# Design review: a nanobody against a Chromobacterium DNA transposition protein

Target, possibly a single domain of the protein: MTVANIAPALPETMRLVAELIGLPRTLQLVQALGGTTLPISKNQSKAGQLRFAALVEVIGEDAAASLTHHFGGDILYVPRCSQALRLARNQQLLSDFDQLLDQGLGANEAVSVLAIRFQLSDRMVWRVLKTPSQDLH

Starting nanobody (VHH): QVQLQESGGGLVQPGGSLRLSCAASGDVSSINSMGWYRQSPGKQRELVATINGNGRAFHVYSVKGRFTISRENAKNAWYLQMNSLKPEDTGVYYCHAQYLFFSASWGQGTQVTVSS

Predicted starting complex, target first:
């Protein structure tokens, strides 16, 4: 997955988060919490500790600790980032398709596997394979 | 991400059966789909079967009808039931966890040997 291709599709705040915790963890955060506000606790109260534990479940302990260190006491808006999420998914799907063909699967078999892996319809997988450089609906 | 541990491999005669298990620990909720791969000496790993969180499964043609992938949500465990085993099924079998935005996690593998 290439940071240069996906990072420009992220809003500035999420690019900063990606610098702190890495792009894969940032995409996890956006997928789970996009369109919400995220209070970043200093972990001094019981409620704050529970919020930290919930964040750990989304992005892991190290990433959660980094966000807490940098943003503790603030409220972080997490944008939806639908374009960045689709781009990242499609790039991984294309890479997986090539790997499955190299392993000897036929194209129809590979599409069935990808539909399962990415929880898409077979039709949507074919659409991604046929138009790899563009956003899809 | 997760840690994966396979079990259930062994030596079996042609026509026999084995049941492989894969136990996952760690960030199990991040798993988008699970799969089994196998690797014969001198060859690349090849997909055997995959299953997603909705229970939809795919089996490659060489094992279809003989192998069945399944999952047990309560135990964070996945299985590969292997029936009618053939010598060409011999190899190291790996459990594979696929995510949307990360490189996959792999188990250490379990040896399956089918010989008369």

The starting nanobody covered two mostly helical patches. Its CDR2 and nearby framework lay along target E109 to D122, while CDR3 reached target P24 to Q31, L85 and A88. All structures and outcomes here were computed, so each binding effect is a prediction, not a measurement.

Numbering is sequential along each chain. Each round mutated the parent, meaning the best nanobody so far.

## CDR2 and the CDR3 tip

Round 1 combined F58→N and L100→E. Binder F58 had rested on target E109, S112 and V113, and binder L100 on target F118. With these mutations, predicted binding declined sharply. No reliable pose emerged, perhaps because two hydrophobic contacts had turned polar at once.

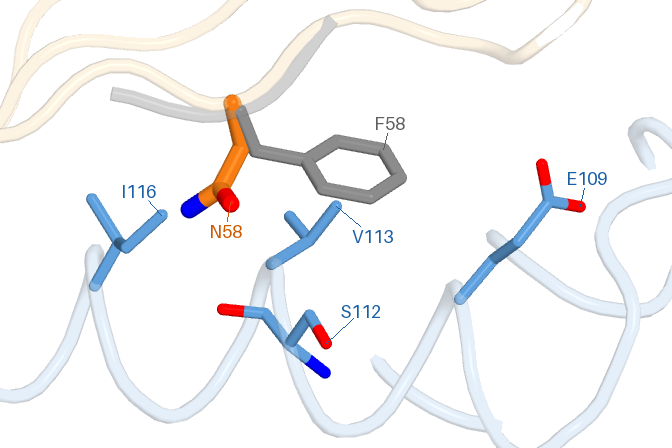
F58→N overlaid on the parent's pose near target E109, S112, V113 and I116, with the old side chain gray, the new one orange and target residues blue. These views use one predicted model apiece and draw its polar contacts as dashes; the text goes by what most predictions agree on, which may be fewer bonds.

Round 2 paired F58→L, on that same helix, with F101→L, whose ring had touched target M1, P24, L27, Q28, Q31, L85 and A88. The pair was predicted to underperform the parent. Binder L58 still covered target S112, V113 and I116, but L101 reached only target L27 and A88, and salt bridges to target R25 and D122 disappeared. Leucine was probably too small for the broad site at position 101.

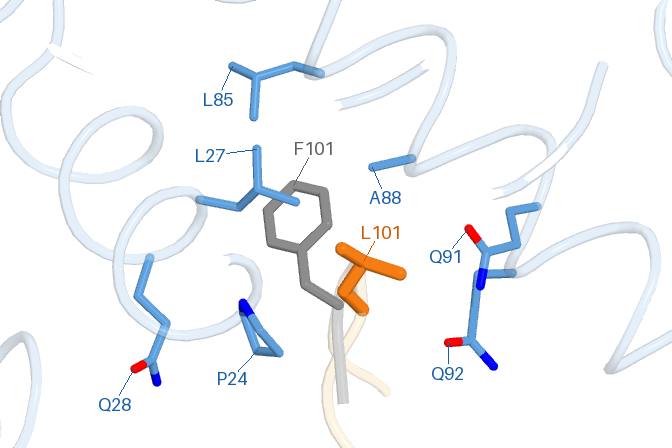
F101→L among target P24, L27, Q28, L85 and A88.

Round 3 made F58→H, H96→D and F102→M. Binder F58 had lain against target E109, S112 and V113, H96 had grazed target R117, and F102 had covered target P24, R25 and Q28. The variant was expected to bind on par with the parent. H58 kept the packing and hydrogen-bonded to target E109, suggesting that a polar ring could serve here. Binder M102 retained target P24 and R25, while binder D96 found no lasting partner.

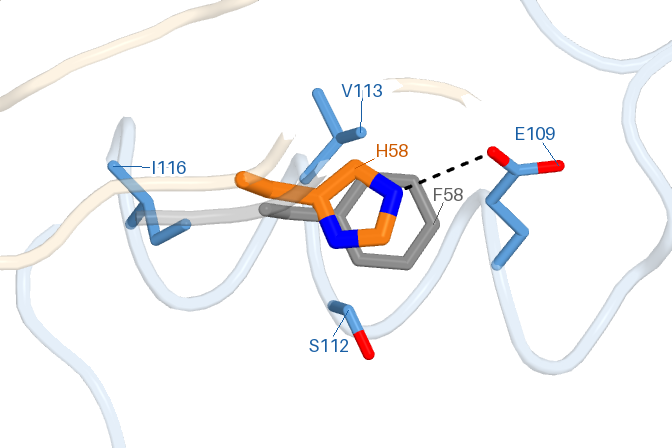
F58→H beside target E109, S112, V113 and I116.

## CDR1 and CDR2

Round 4 introduced D27→P, S30→E and I51→F. Binder D27 had formed a salt bridge with target R25, while S30 and I51 had only brushed target Q28 and I116, respectively. Predicted binding held steady. P27 settled against target E57, and the other two positions stayed marginal. New hydrogen bonds to target E57 and E109 may have offset the lost bridge and some lost CDR3 packing.

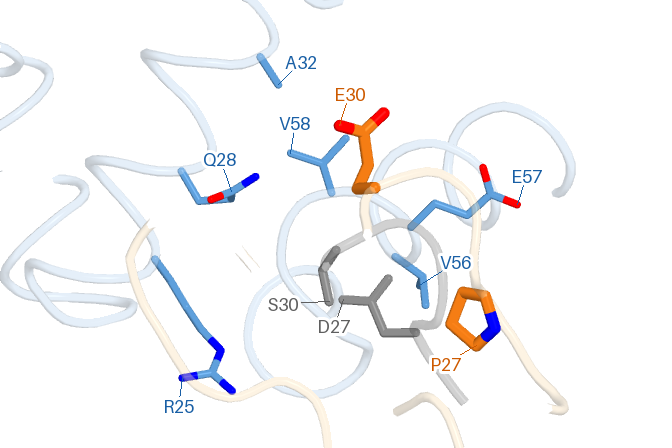
D27→P and S30→E near target R25, Q28 and E57.

Round 5 made S29→D, N54→L and R56→H. Binder S29 had skimmed target E57 and N54 target Q119, while R56 had lain across target I116 and paired with target D122. The set matched the parent in the predictions. D29 had no stable contact, L54 leaned on target Q119, and H56 scarcely reached target I116. The salt bridge seemed replaceable, possibly by the framework contacts that appeared.

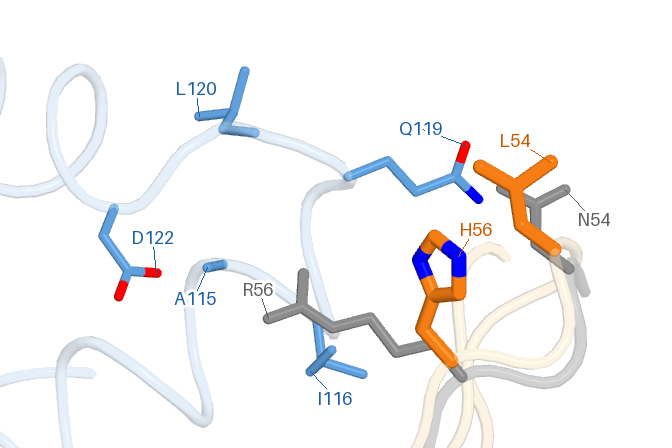
R56→H and N54→L near target I116, Q119 and D122.

Round 6 combined S33→I, R56→Y and F58→Q. Binder S33 had sat at the fringe of target I116 and R117, while R56 and F58 had spanned the helix from target E109 to D122. Modelled binding was far looser than the parent's, and the complex could not be placed with confidence. A polar amide at 58 may have suited the helix poorly, as in round 1, though neither round isolated it.

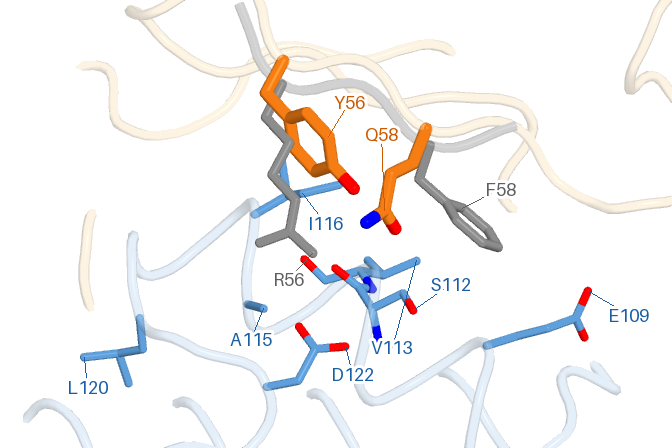
F58→Q and R56→Y overlaid on the parent's pose along target E109, V113, I116 and D122.

Round 7 changed the same three helix-facing residues through S33→T, R56→K and F58→M. Predicted binding declined. T33 met target R117 and M58 preserved the ring's contacts, but K56 touched target I116 without bridging to target D122. The bridge to target R25 and some binder F101 packing also went, so the losses may have added up.

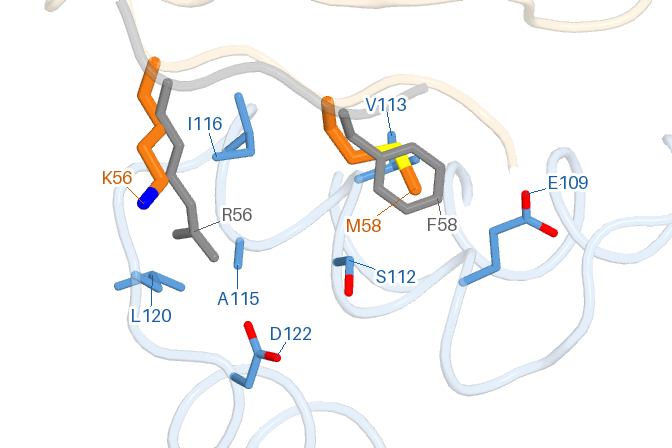
F58→M and R56→K along target E109, V113, I116 and D122.

## CDR1 position 29 and CDR3

Round 8 made S29→R, Y99→R and L100→M, still on the starting design. Binder S29 had grazed target E57, Y99 had lacked a steady partner, and L100 had rested on target F118. The set was predicted to outperform the parent and was carried forward. R29 formed a salt bridge with target E57, the R99 backbone hydrogen-bonded to target Q92, and M100 stayed on target F118. Contacts with target L105 and Q119 also appeared. Adding polar contacts while preserving the hydrophobic one plausibly helped.

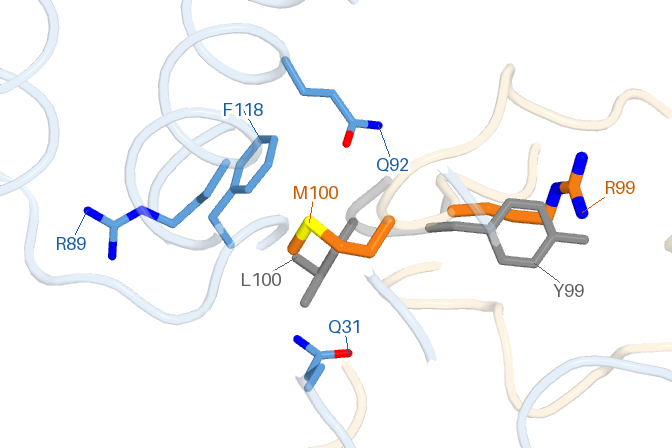
L100→M and Y99→R near target Q31, R89, Q92 and F118.

Round 9 applied R29→L and F102→A. Binder R29 had paired with target E57, and F102 had covered target P24, R25 and Q28. The variant was expected to bind more loosely than its parent. L29 made no lasting contact and A102 only skimmed target Q28, so lost charge pairing and lost bulk were both possible causes.

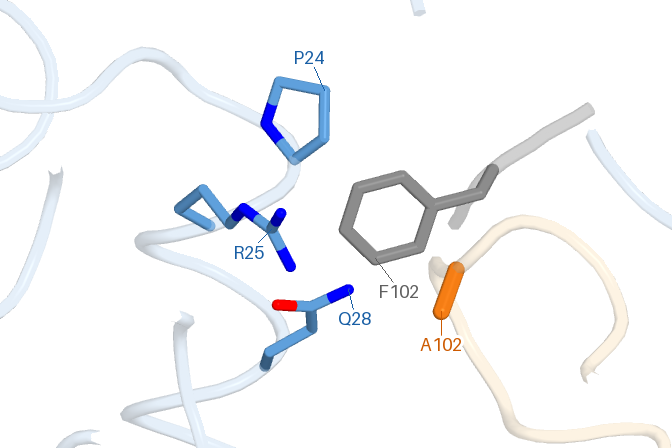
F102→A beside target P24, R25 and Q28.

Round 10 made R29→F, S33→A and T50→F. Binder R29 had bridged to target E57, S33 had pressed on target R117, and T50 on target V113 and I116. With these in the parent, computed binding weakened. F29 lay against target E57, A33 largely let go of target R117, and F50 met target I116 and R117. The bulky ring at 50 may have disturbed CDR2, where the bridge to target D122 was lost.

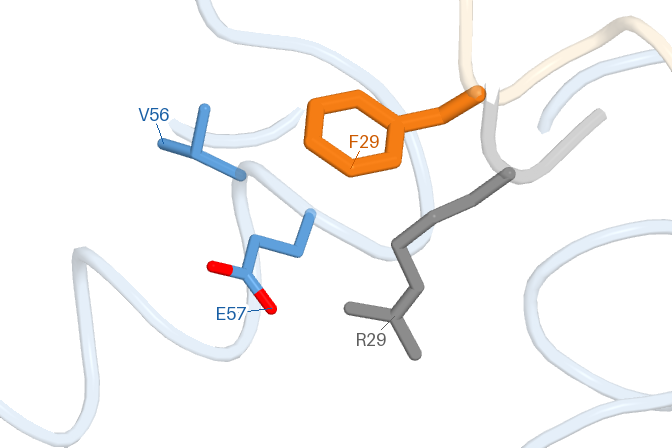
R29→F beside target V56 and E57.

Round 11 combined R29→Y, M100→L and F101→V, replacing the respective partners of target E57, target F118 and the broad site around target L27 and A88. The set fell short of the parent in the predictions. Y29 had no stable partner, binder L100 moved to target Q31, and V101 kept only target L85. As in round 2, shrinking position 101 stripped away packing, a likely contributor.

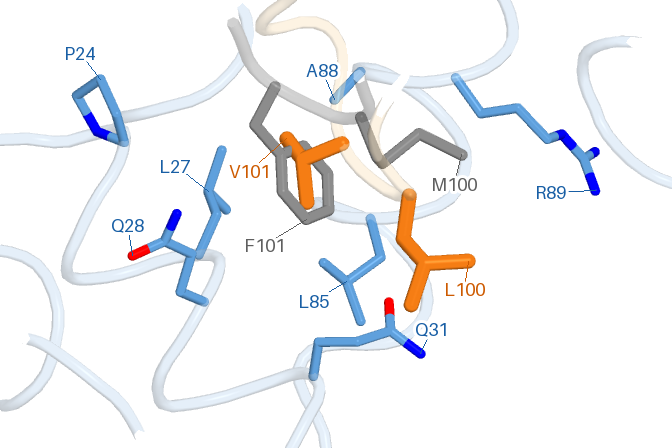
F101→V and M100→L among target L27, Q31, L85 and A88.

Round 12 paired Q98→W with M100→L. Binder Q98 had touched target R117, and M100 target F118. Modelled binding was tighter, and this variant became the parent. W98 packed against target Q92, R117 and F118 and hydrogen-bonded to target D96, while the restored leucine kept target F118. Tryptophan's broad ring and NH donor seemed well suited to this mixed surface, although it was never tested alone.

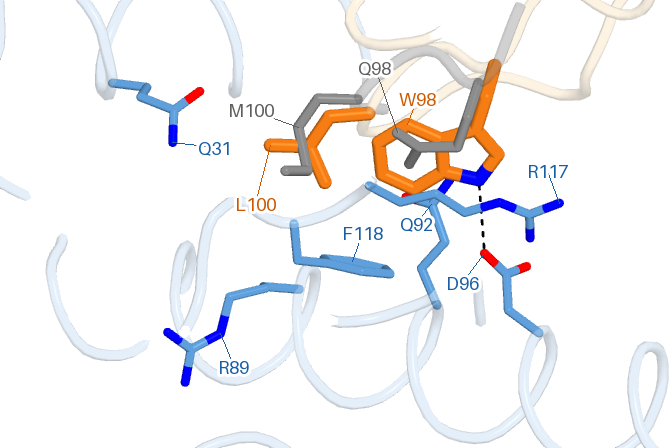
Q98→W and M100→L near target Q92, D96, R117 and F118.

## Across the three loops

Round 13 made R29→F, F58→L and F102→L. Binder R29 had paired with target E57, F58 had covered target E109, S112 and V113, and F102 target P24, R25 and Q28. Predicted binding improved, and all three mutations were kept. F29 lay on target E57, L58 on target S112, V113 and I116, and L102 on target R25 and Q28. Leucine may have fitted the helix's aliphatic face, but the contacts did not clearly explain the gain. Both F29 and L58 had earlier appeared in losing combinations.

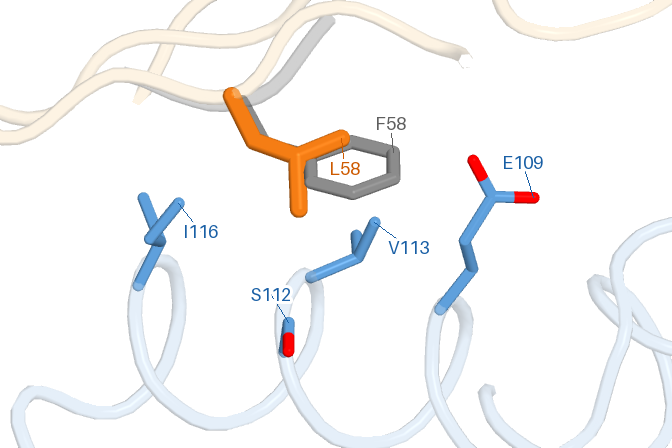
F58→L beside target E109, S112, V113 and I116.

Round 14 introduced N52→S and L100→N. Binder N52 had packed against target I116 and hydrogen-bonded to its backbone, and binder L100 had touched target F118. The pair was predicted to fall far behind the parent. The pose shifted, with S52 only brushing target I116 and N100 target Q31. Two anchoring contacts had probably gone together.

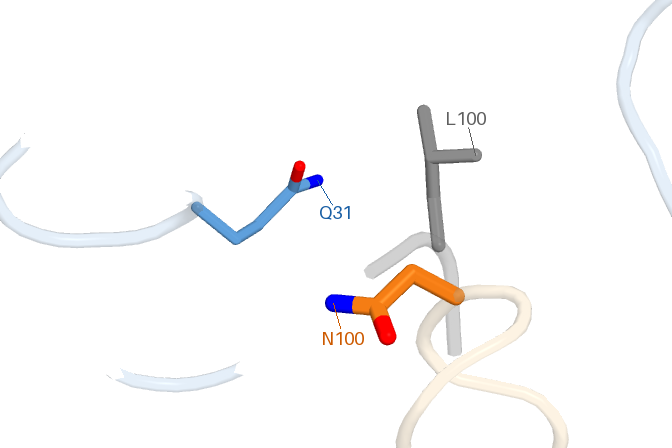
L100→N near target Q31, with the parent overlaid on the variant's pose.

Round 15 combined D27→S, L58→I and L100→G. Binder D27 had bridged to target R25, L58 had covered target S112, V113 and I116, and L100 had met target F118. Expected binding was far looser than the parent's. The pose moved again: I58 kept the same partners, but S27 merely grazed target E57 and G100 held no steady contact. Since round 4 had tolerated losing the bridge, the missing side chain at 100 was the likeliest cause.

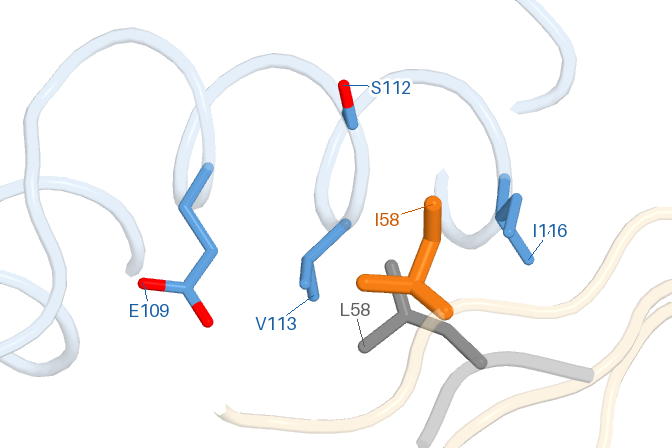
L58→I beside target E109, S112, V113 and I116.

## The whole interface

The best design came from round 13 and was predicted to bind far better than the start. It carried S29→F, F58→L, Q98→W, Y99→R and F102→L.

Final nanobody: QVQLQESGGGLVQPGGSLRLSCAASGDVFSINSMGWYRQSPGKQRELVATINGNGRALHVYSVKGRFTISRENAKNAWYLQMNSLKPEDTGVYYCHAWRLFLSASWGQGTQVTVSS

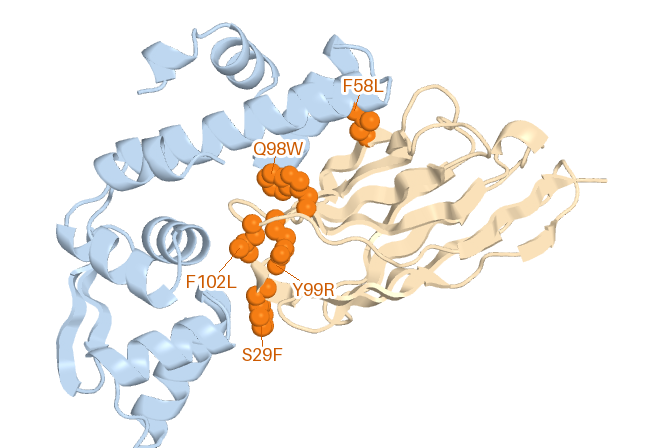
The final complex, with the target pale blue, the binder pale orange and side chains that differ from the start as orange spheres.

Because mutations always came in groups, preferences at single positions remain inferences. The predictions favored a largely hydrophobic CDR3: tryptophan at 98 between target D96, R117 and F118, leucine or methionine at 100 against target F118, phenylalanine at 101 spanning target L27, L85 and A88, and a sizeable nonpolar side chain at 102 over target R25.

In CDR2, they favored keeping N52 on the backbone of target I116, with leucine or a ring at 58 over target S112 and V113. The edges were more forgiving. Arginine or phenylalanine at binder 29 could engage target E57, and the salt bridges from binder D27 and R56, though retained, each seemed replaceable.

The predictions disfavored combinations that shrank binder 101, cut 102 to alanine or put a bulky ring at 50. Every one of the largest predicted losses included a polar residue or glycine at binder 100, or an amide side chain at 58.